User: The target is a histidine triad nucleotide-binding protein from Bacillota.

Target sequence: MDCLFCKIVAGEIPSKIVYEDDLILGFQDISPVAPFHTLFITKAHYANINELSHQPEELAALFAAIRKYTLHEGLADDGFRVVSNTGLRAQQSVNHVHIHVIGGRDLQWPPG

Starting antibody Fv, numbered sequentially along each chain: VH: DVQLKQSGPGLVQPSQSLSITCTVSGFSLTNYAMHWVRQSPGKGLEWLGVIWRNGRTTYNAAFISRLTISKDNSKSQVFFKMNSLQANDTGIYYCGRMFGIRGLDYWGQGTSVTVSS VL: DIQMTQTTSSLSASLGDRVTISCRASQDIYNDLNWYQQKPDGTVKLLIYYAKYLESGVPSRFSGSGSGTDYSLTISNLEQEDIATYFCQQDLEYPLTFGGGTKLEIK

Computed backbone of the complex, before any changes:
């Protein structure tokens, strides 16, 4: 598989893992934009959230992982933002679905 | 080599304050939340509170009026202070580290506290 | 608050036995359940997290199972070092809460 995130799941590329279960991997973004900037991905390869939407168990697992992580990092009380970029105009750079979890500072509106 | 070492007195007079220091090694307090749990004969294990990586705290509502948790990241120390101790506060007090979904993966050795009534 | 119940407070078994310790939550906790071992000297170790994952360094004779409100810790091939009190704990929400413990003794 030529997917960067599939290689991270396989352990072929190192990452700072902060969450893992049977379906989901969470790891620190290498270029963080906030004190907390974590990527949550399905271990199985799907290109984006639209493709993932056909997989209800994995979709639910992804957000359950984010819930558990944000609860135990104190972000649920502090506040956080989730971002999923789909397609070139949204600046998706890796074609493996991932959710950015961003927090630990005041976040601005609008997002883009 | 993760270690959590607790210090503090084991004997406390009624209405006095309890202070325990949890000194950690093998990890940074800026990367992990630190929790406090006690064990008493009457109520078993009770979660008391947490100090988050960024220094914010969350307390069990039953203890919030008399409990203070703080830390010094540079000294690798977490401080537990509970005021107005009574006989039913007798028990063993633990600090514990939490990482992600793993629960409390490392515990201190415990501090036995006796409050004579 | 979520109440955690271990109805068996004490259990005796022989070396080599298979032992199952039960834990019930007052509501669905979606596998947010940990198991701890407290040795007689008071030391506490995490055994199982997220209902079924074995913590590093824990012998494979320990396993966790269950879902919803009903969870179990199983010890196969019981050994002398397994004399301890075992606690379940939910981390679905704060305050974190623990079961009353099950003390395991070997005949």
């Amino acid at each position: 598989m030529d997917c960067l995130f599939c290689k991270i799941v396989a352990g072929e590329i190192p990452s700072k893992i902060v969450y893992e279960d049977d379906l989901i991997l969470g790891f620190q973004d290498i270029s963080p934009v906030a004190p907390f900037h974590t990527l949550f991905i399905t271990k199985a390869h799907y290109a984006n959230i639209n493709e993932l939407s056909h997989q209800p168990e994995e979709l639910a697992a992804l957000f359950a992982a984010i819930r558990k992580y944000t609860l135990h990092e104190g972000l649920a009380d502090d506040g956080f933002r989730v971002v999923s970029n789909t397609g070139l105009r949204a600046q998706q750079s890796v074609n493996h679905v991932h959710i950015h979890v961003i927090g630990g500072r005041d976040l601005q509106w609008p997002p883009g | 080599d993760v270690q959590l070492k607790q210090s503090g007195p084991g004997l406390v007079q009624p209405s006095q304050s309890l202070s325990i220091t949890c000194t950690v090694s093998g990890f940074s307090l800026t990367n992990y939340a630190m929790h406090w749990v006690r064990q008493s004969p009457g109520k078993g294990l009770e979660w008391l509170g947490v100090i988050w990586r960024n220094g914010r705290t969350t307390y069990n509502a039953a203890f919030i009026s008399r409990l203070t948790i703080s830390k010094d990241n540079s000294k690798s120390q977490v401080f537990f202070k509970m005021n107005s101790l009574q006989a039913n506060d007798t028990g063993i007090y633990y600090c514990g580290r939490m990482f992600g979904i793993r629960g409390l993966d490392y515990w201190g050795q415990g501090t036995s506290v006796t409050v004579s009534s | 608050d979520i109440q955690m119940t271990q109805t068996t407070s004490s259990l005796s078994a022989s070396l080599g036995d298979r032992v199952t310790i039960s834990c019930r939550a007052s509501q669905d906790i979606y596998n947010d359940l940990n198991w701890y071992q407290q040795k007689p000297d008071g030391t506490v170790k995490l055994l199982i997290y997220y209902a079924k994952y074995l913590e590093s360094g824990v012998p494979s004779r320990f396993s966790g199972s269950g879902s919803g409100t009903d969870y179990s810790l199983t010890i196969s091939n019981l050994e002398q070092e397994d004399i301890a009190t075992y606690f379940c704990q939910q981390d679905l929400e704060y305050p974190l809460t623990f079961g009353g413990g099950t003390k395991l003794e070997i005949k």

All structures and outcomes here are computed predictions, not measurements.

H: and L: mark the antibody's heavy and light chains; unprefixed residues are the target's. L:Tyr94 packs against Leu71 and His72 and hydrogen-bonds to His72. Is predicted binding impaired by L:Tyr94Phe?

Reply: Yes, severely, and no reliable pose emerges. Phenylalanine lacks the hydroxyl, so this design may depend on that hydrogen bond.

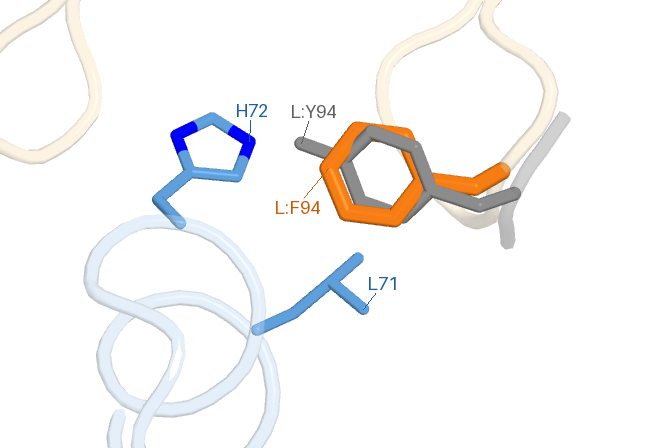
L:Tyr94Phe beside Leu71 and His72, with the old side chain gray, the new one orange and target residues blue. In every panel, a dashed line is a polar contact in that particular model; a bond that most other predictions lack is treated as absent in the text.

User: H:Arg56 forms a salt bridge with Asp78 and a hydrogen bond to the Gly74 backbone. Is the H:Arg56Lys variant a poorer predicted binder than the incumbent, the best design so far?

Reply: Yes, poorer, with an uncertain pose. Lysine keeps the charge but may be unable to reach both partners.

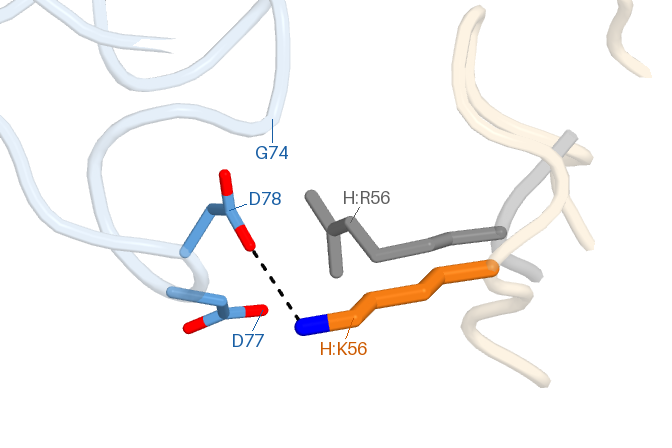
H:Arg56Lys with Gly74, Asp77 and Asp78.

User: L:Lys52 forms a salt bridge with Asp22. Can L:Lys52Glu be regarded as beneficial in the model?

Reply: No, it is highly detrimental. The complex is not reliably placed, plausibly because attraction to Asp22 becomes repulsion.

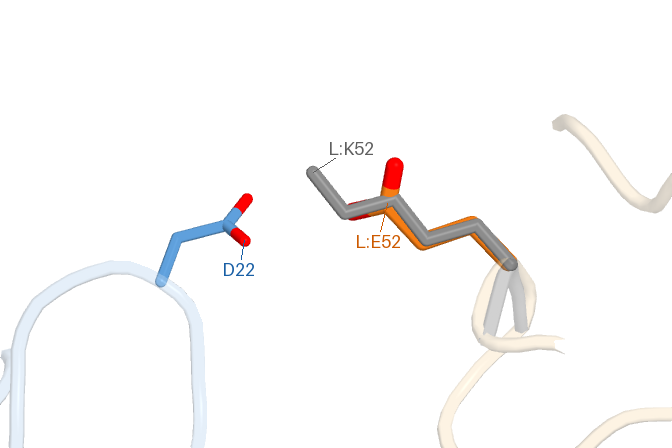
L:Lys52Glu near Asp22, overlaid on the earlier design's pose.

User: L:Tyr50 rests against Asp21, and L:Tyr94 against Leu71 and His72. Characterise the predicted effect of L:Tyr50Arg/L:Tyr94Glu.

Reply: Very unfavourable, with no dependable pose. Both aromatic contacts give way to charged side chains, and either change could be responsible.

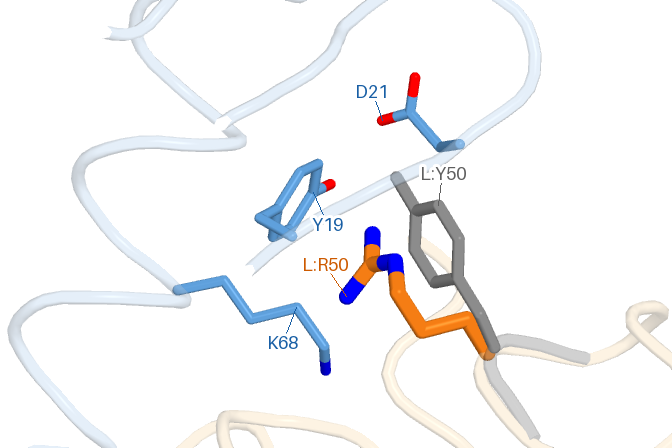
L:Tyr50Arg near Tyr19, Asp21 and Lys68, overlaid on the earlier design's pose.

User: L:Asp32 pairs with Arg67 and Lys68, and L:Lys52 with Asp22. Is modelled binding impaired by L:Asp32Asn/L:Lys52Tyr?

Reply: Yes, greatly, and the pose is uncertain. Neutralising both residues presumably removes their salt bridges, though the separate costs are unknown.

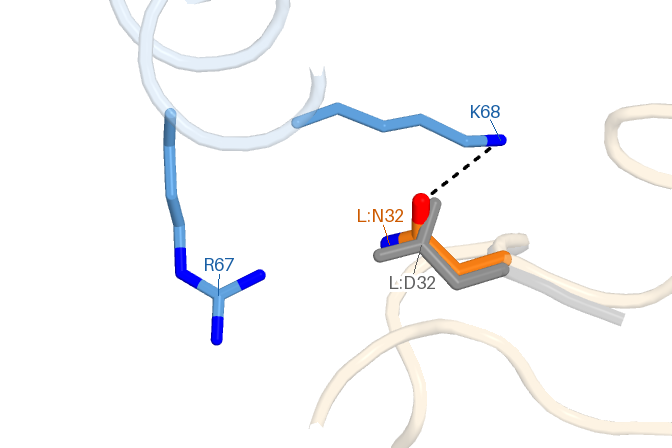
L:Asp32Asn with Arg67 and Lys68.

User: H:Ala33 only grazes His72. Is the H:Ala33Val variant expected to bind more poorly than the incumbent?

Reply: Yes, much more poorly. No trustworthy pose shows why, but a branched side chain may crowd the space around His72.

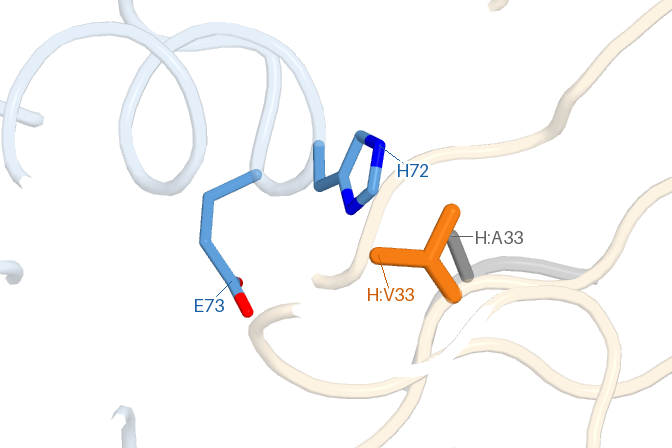
H:Ala33Val with His72 and Glu73.

User: L:Leu92 hydrogen-bonds to Arg67 through its own backbone, while H:Ala33 and L:Tyr94 flank His72. Can H:Ala33Lys/L:Leu92Ile/L:Tyr94Phe be considered beneficial for predicted engagement?

Reply: No, it is strongly detrimental, without a settled pose. It enlarges H:Ala33 and removes the L:Tyr94 hydroxyl, each already costly alone, so it says little about the isoleucine.

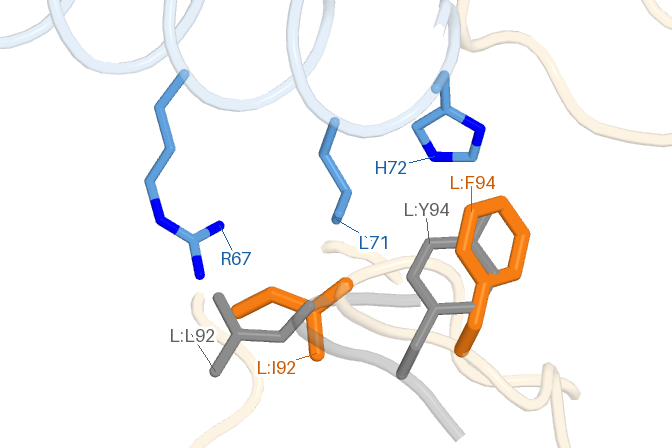
L:Tyr94Phe and L:Leu92Ile with Arg67, Leu71 and His72.

User: L:Asp32 bridges Arg67 and Lys68, and L:Leu96 brushes His72. Characterise the computed effect of L:Asp32Glu/L:Leu96Phe.

Reply: Unfavourable: binding suffers and the pose is unreliable. The charge is retained, so the longer acid or the bulkier ring may fit badly.

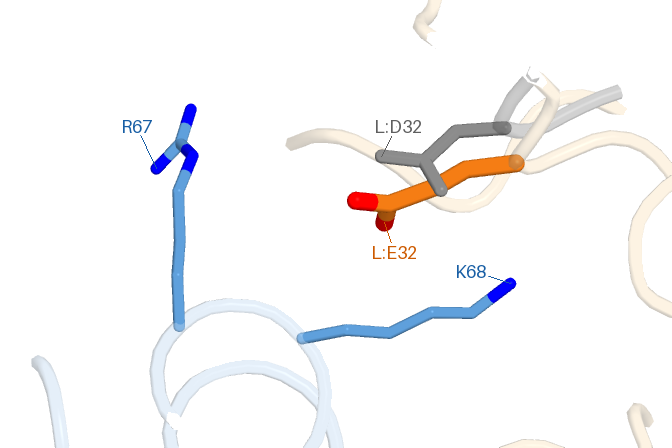
L:Asp32Glu with Arg67 and Lys68.

User: L:Leu92 has its backbone hydrogen bond to Arg67. Is predicted binding impaired by L:Leu92Tyr?

Reply: Not at all; it's enhanced, and this variant becomes the incumbent. Tyrosine keeps the bond and also packs against Arg67, whose long, flat-ended side chain suits an aromatic neighbour. That apparently outweighs losing the H:Arg56 bond to Gly74, H:Met98 packing on His72 and the L:Asp32 salt bridge to Arg67.

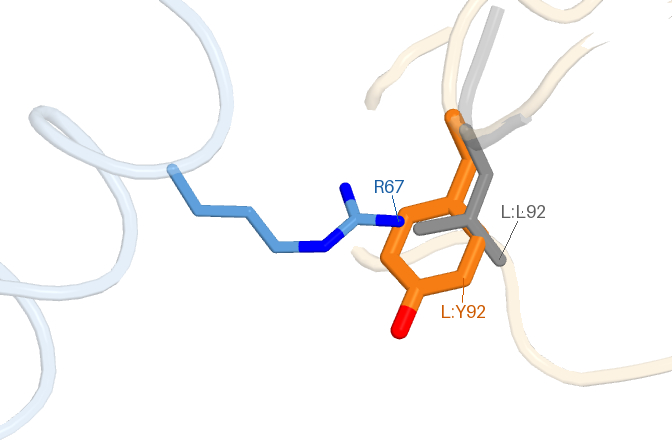
L:Leu92Tyr with Arg67.

User: H:Arg56 now lies against Asp77 and Asp78, pairing with the latter, and L:Tyr94 still holds Leu71 and His72. Is H:Arg56Met/L:Tyr94Gln a poorer predicted binder than the incumbent?

Reply: Yes, far poorer, with no credible pose. It gives up both a charge facing acidic residues and a ring facing the helix; either loss could matter.

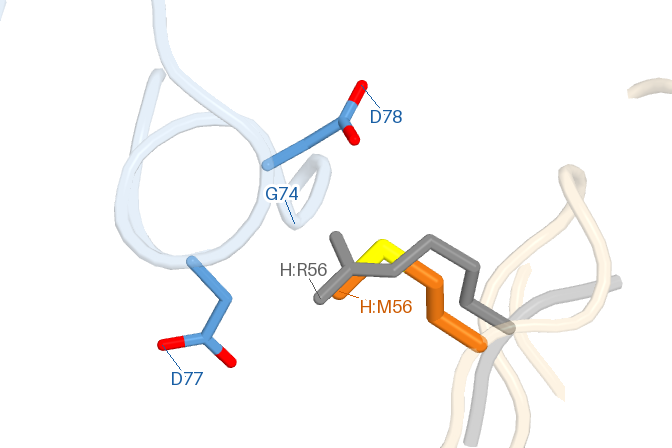
H:Arg56Met with Gly74, Asp77 and Asp78.

User: With H:Arg56 making those same contacts, can H:Arg56Lys be regarded as beneficial in the model of this incumbent?

Reply: No, it is inconsequential, so arginine stays. Lysine keeps the Asp78 salt bridge. The Gly74 bond is already gone, which may explain why a previously costly change is now tolerated.

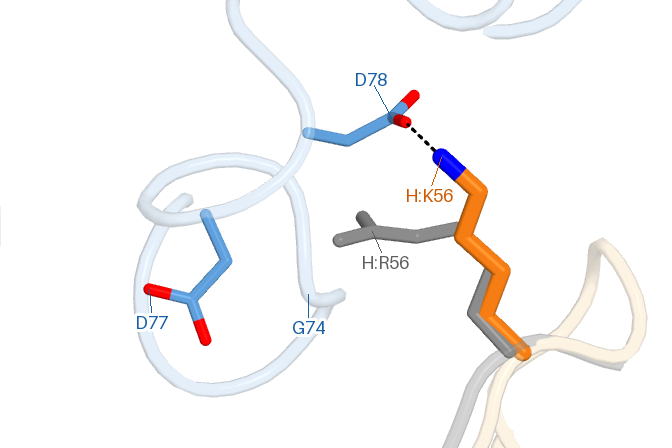
H:Arg56Lys with Gly74, Asp77 and Asp78.

User: H:Gly100 makes only glancing contact with His72 and Glu73. Characterise the predicted effect of H:Gly100Val.

Reply: Highly favourable, and valine is carried forward. It packs against Tyr19, Lys68, Tyr69 and His72, probably filling space that glycine leaves empty between strand and helix. H:Asn31 gains a hydrogen bond to Lys16, H:Met98 returns to His72, and H:Ile101 shifts from Lys68 to Asp21.

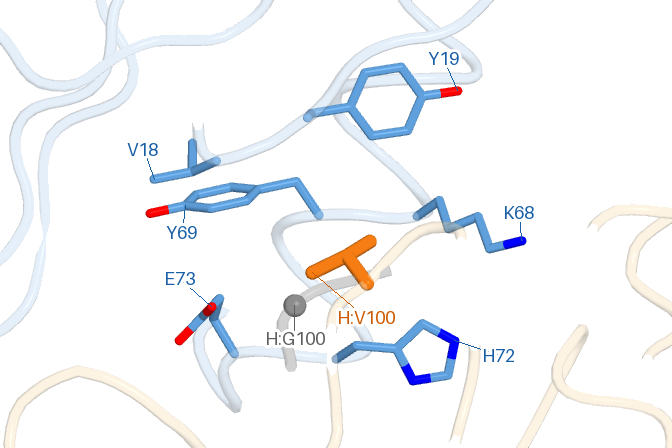
H:Gly100Val with Val18, Tyr19, Lys68, Tyr69, His72 and Glu73.

User: H:Val100 occupies that spot, and H:Met98 and L:Tyr94 both touch His72. Is modelled binding impaired by H:Met98Leu/H:Val100Tyr/L:Tyr94His?

Reply: Yes, badly, leaving the pose uncertain. Tyrosine may overfill the space valine fits, but several neighbours of His72 change together, so none can be singled out.

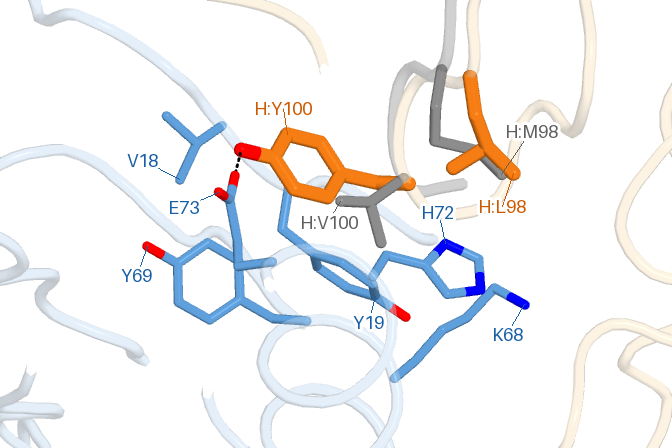
H:Val100Tyr and H:Met98Leu with Val18, Tyr19, Lys68, Tyr69, His72 and Glu73.

User: H:Trp52 covers His72, Glu73 and Gly74, while L:Tyr53 packs against and hydrogen-bonds to Asp22. Is H:Trp52Phe/L:Tyr53Lys expected to be a poorer binder than the incumbent?

Reply: No, a better one, and both changes are kept. Phenylalanine covers the same residues, while lysine just reaches Glu20. H:Arg53 now packs on Glu73, and H:Asn54 hydrogen-bonds to the Glu73 and Gly74 backbones. The H:Asn31–Lys16, H:Met98–His72 and H:Val100–Tyr19 contacts go. The smaller ring may let its loop settle closer, or lysine may suit the acidic patch; their contributions are not separated.

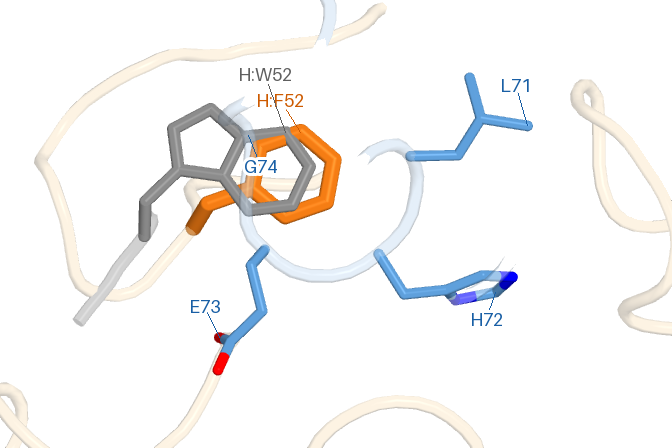
H:Trp52Phe with Leu71, His72, Glu73 and Gly74.

User: L:Tyr30 skims Lys68, L:Glu93 skims Arg67, and L:Tyr94 retains its packing and His72 hydrogen bond. Can L:Tyr30Asp/L:Glu93Asp/L:Tyr94Phe be regarded as beneficial for predicted engagement?

Reply: Yes, it is beneficial and becomes the incumbent. L:Asp30 meets Lys68 with a salt bridge, packing and a backbone hydrogen bond. L:Asp93 lightly touches Arg67 and Leu71, and L:Phe94 still packs on Leu71 and His72. The new charge pair is a plausible source of the gain, though it is not tested alone. The hydroxyl that mattered at the start is dispensable here, perhaps because other contacts now steady the complex.

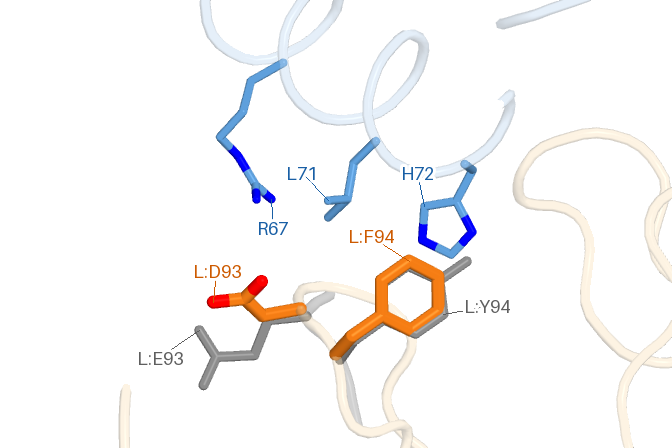
L:Tyr94Phe and L:Glu93Asp with Arg67, Leu71 and His72.

User: Which design is best overall?

Reply: This incumbent, which has a confidently modelled interface and is predicted to bind far better than the start. It carries H:Trp52Phe/H:Gly100Val/L:Tyr30Asp/L:Tyr53Lys/L:Leu92Tyr/L:Glu93Asp/L:Tyr94Phe.

Its sequence: VH: DVQLKQSGPGLVQPSQSLSITCTVSGFSLTNYAMHWVRQSPGKGLEWLGVIFRNGRTTYNAAFISRLTISKDNSKSQVFFKMNSLQANDTGIYYCGRMFVIRGLDYWGQGTSVTVSS VL: DIQMTQTTSSLSASLGDRVTISCRASQDIDNDLNWYQQKPDGTVKLLIYYAKKLESGVPSRFSGSGSGTDYSLTISNLEQEDIATYFCQQDYDFPLTFGGGTKLEIK

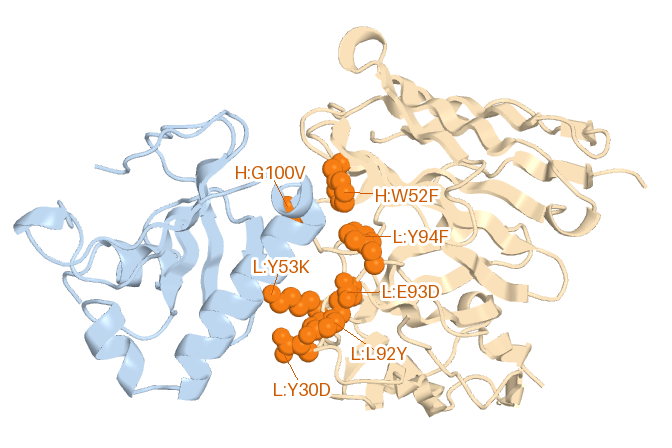
The whole final complex, target pale blue and binder pale orange, with side chains that differ from the start as orange spheres.

User: What does this target want from a binder?

Reply: The predictions favour close packing along the helix from Arg67 to Glu73. That means a compact hydrophobic side chain at H:100, supported by H:Ile101, and aromatic rings at L:92 against Arg67, L:94 against Leu71 and His72, and H:52 over His72 to Gly74. Valine at H:100 and tyrosine at L:92 have the clearest support, since each helps alone.

Around that core they favour complementary charges: L:Asp30 and L:Asp32 for Lys68, H:Arg53 for Glu73, and a positive residue at H:56 for Asp78. L:Asp91 and H:Asn54 add hydrogen bonds involving backbone atoms.

They disfavour an acid at L:52 facing Asp22 and extra bulk at H:33. Variants with tyrosine at H:100, or glutamate, glutamine or histidine at L:94, also fare badly, though only in combination with other changes. Even conservative changes at H:56 and L:94 depend on context, so each needs judging in the design that will carry it.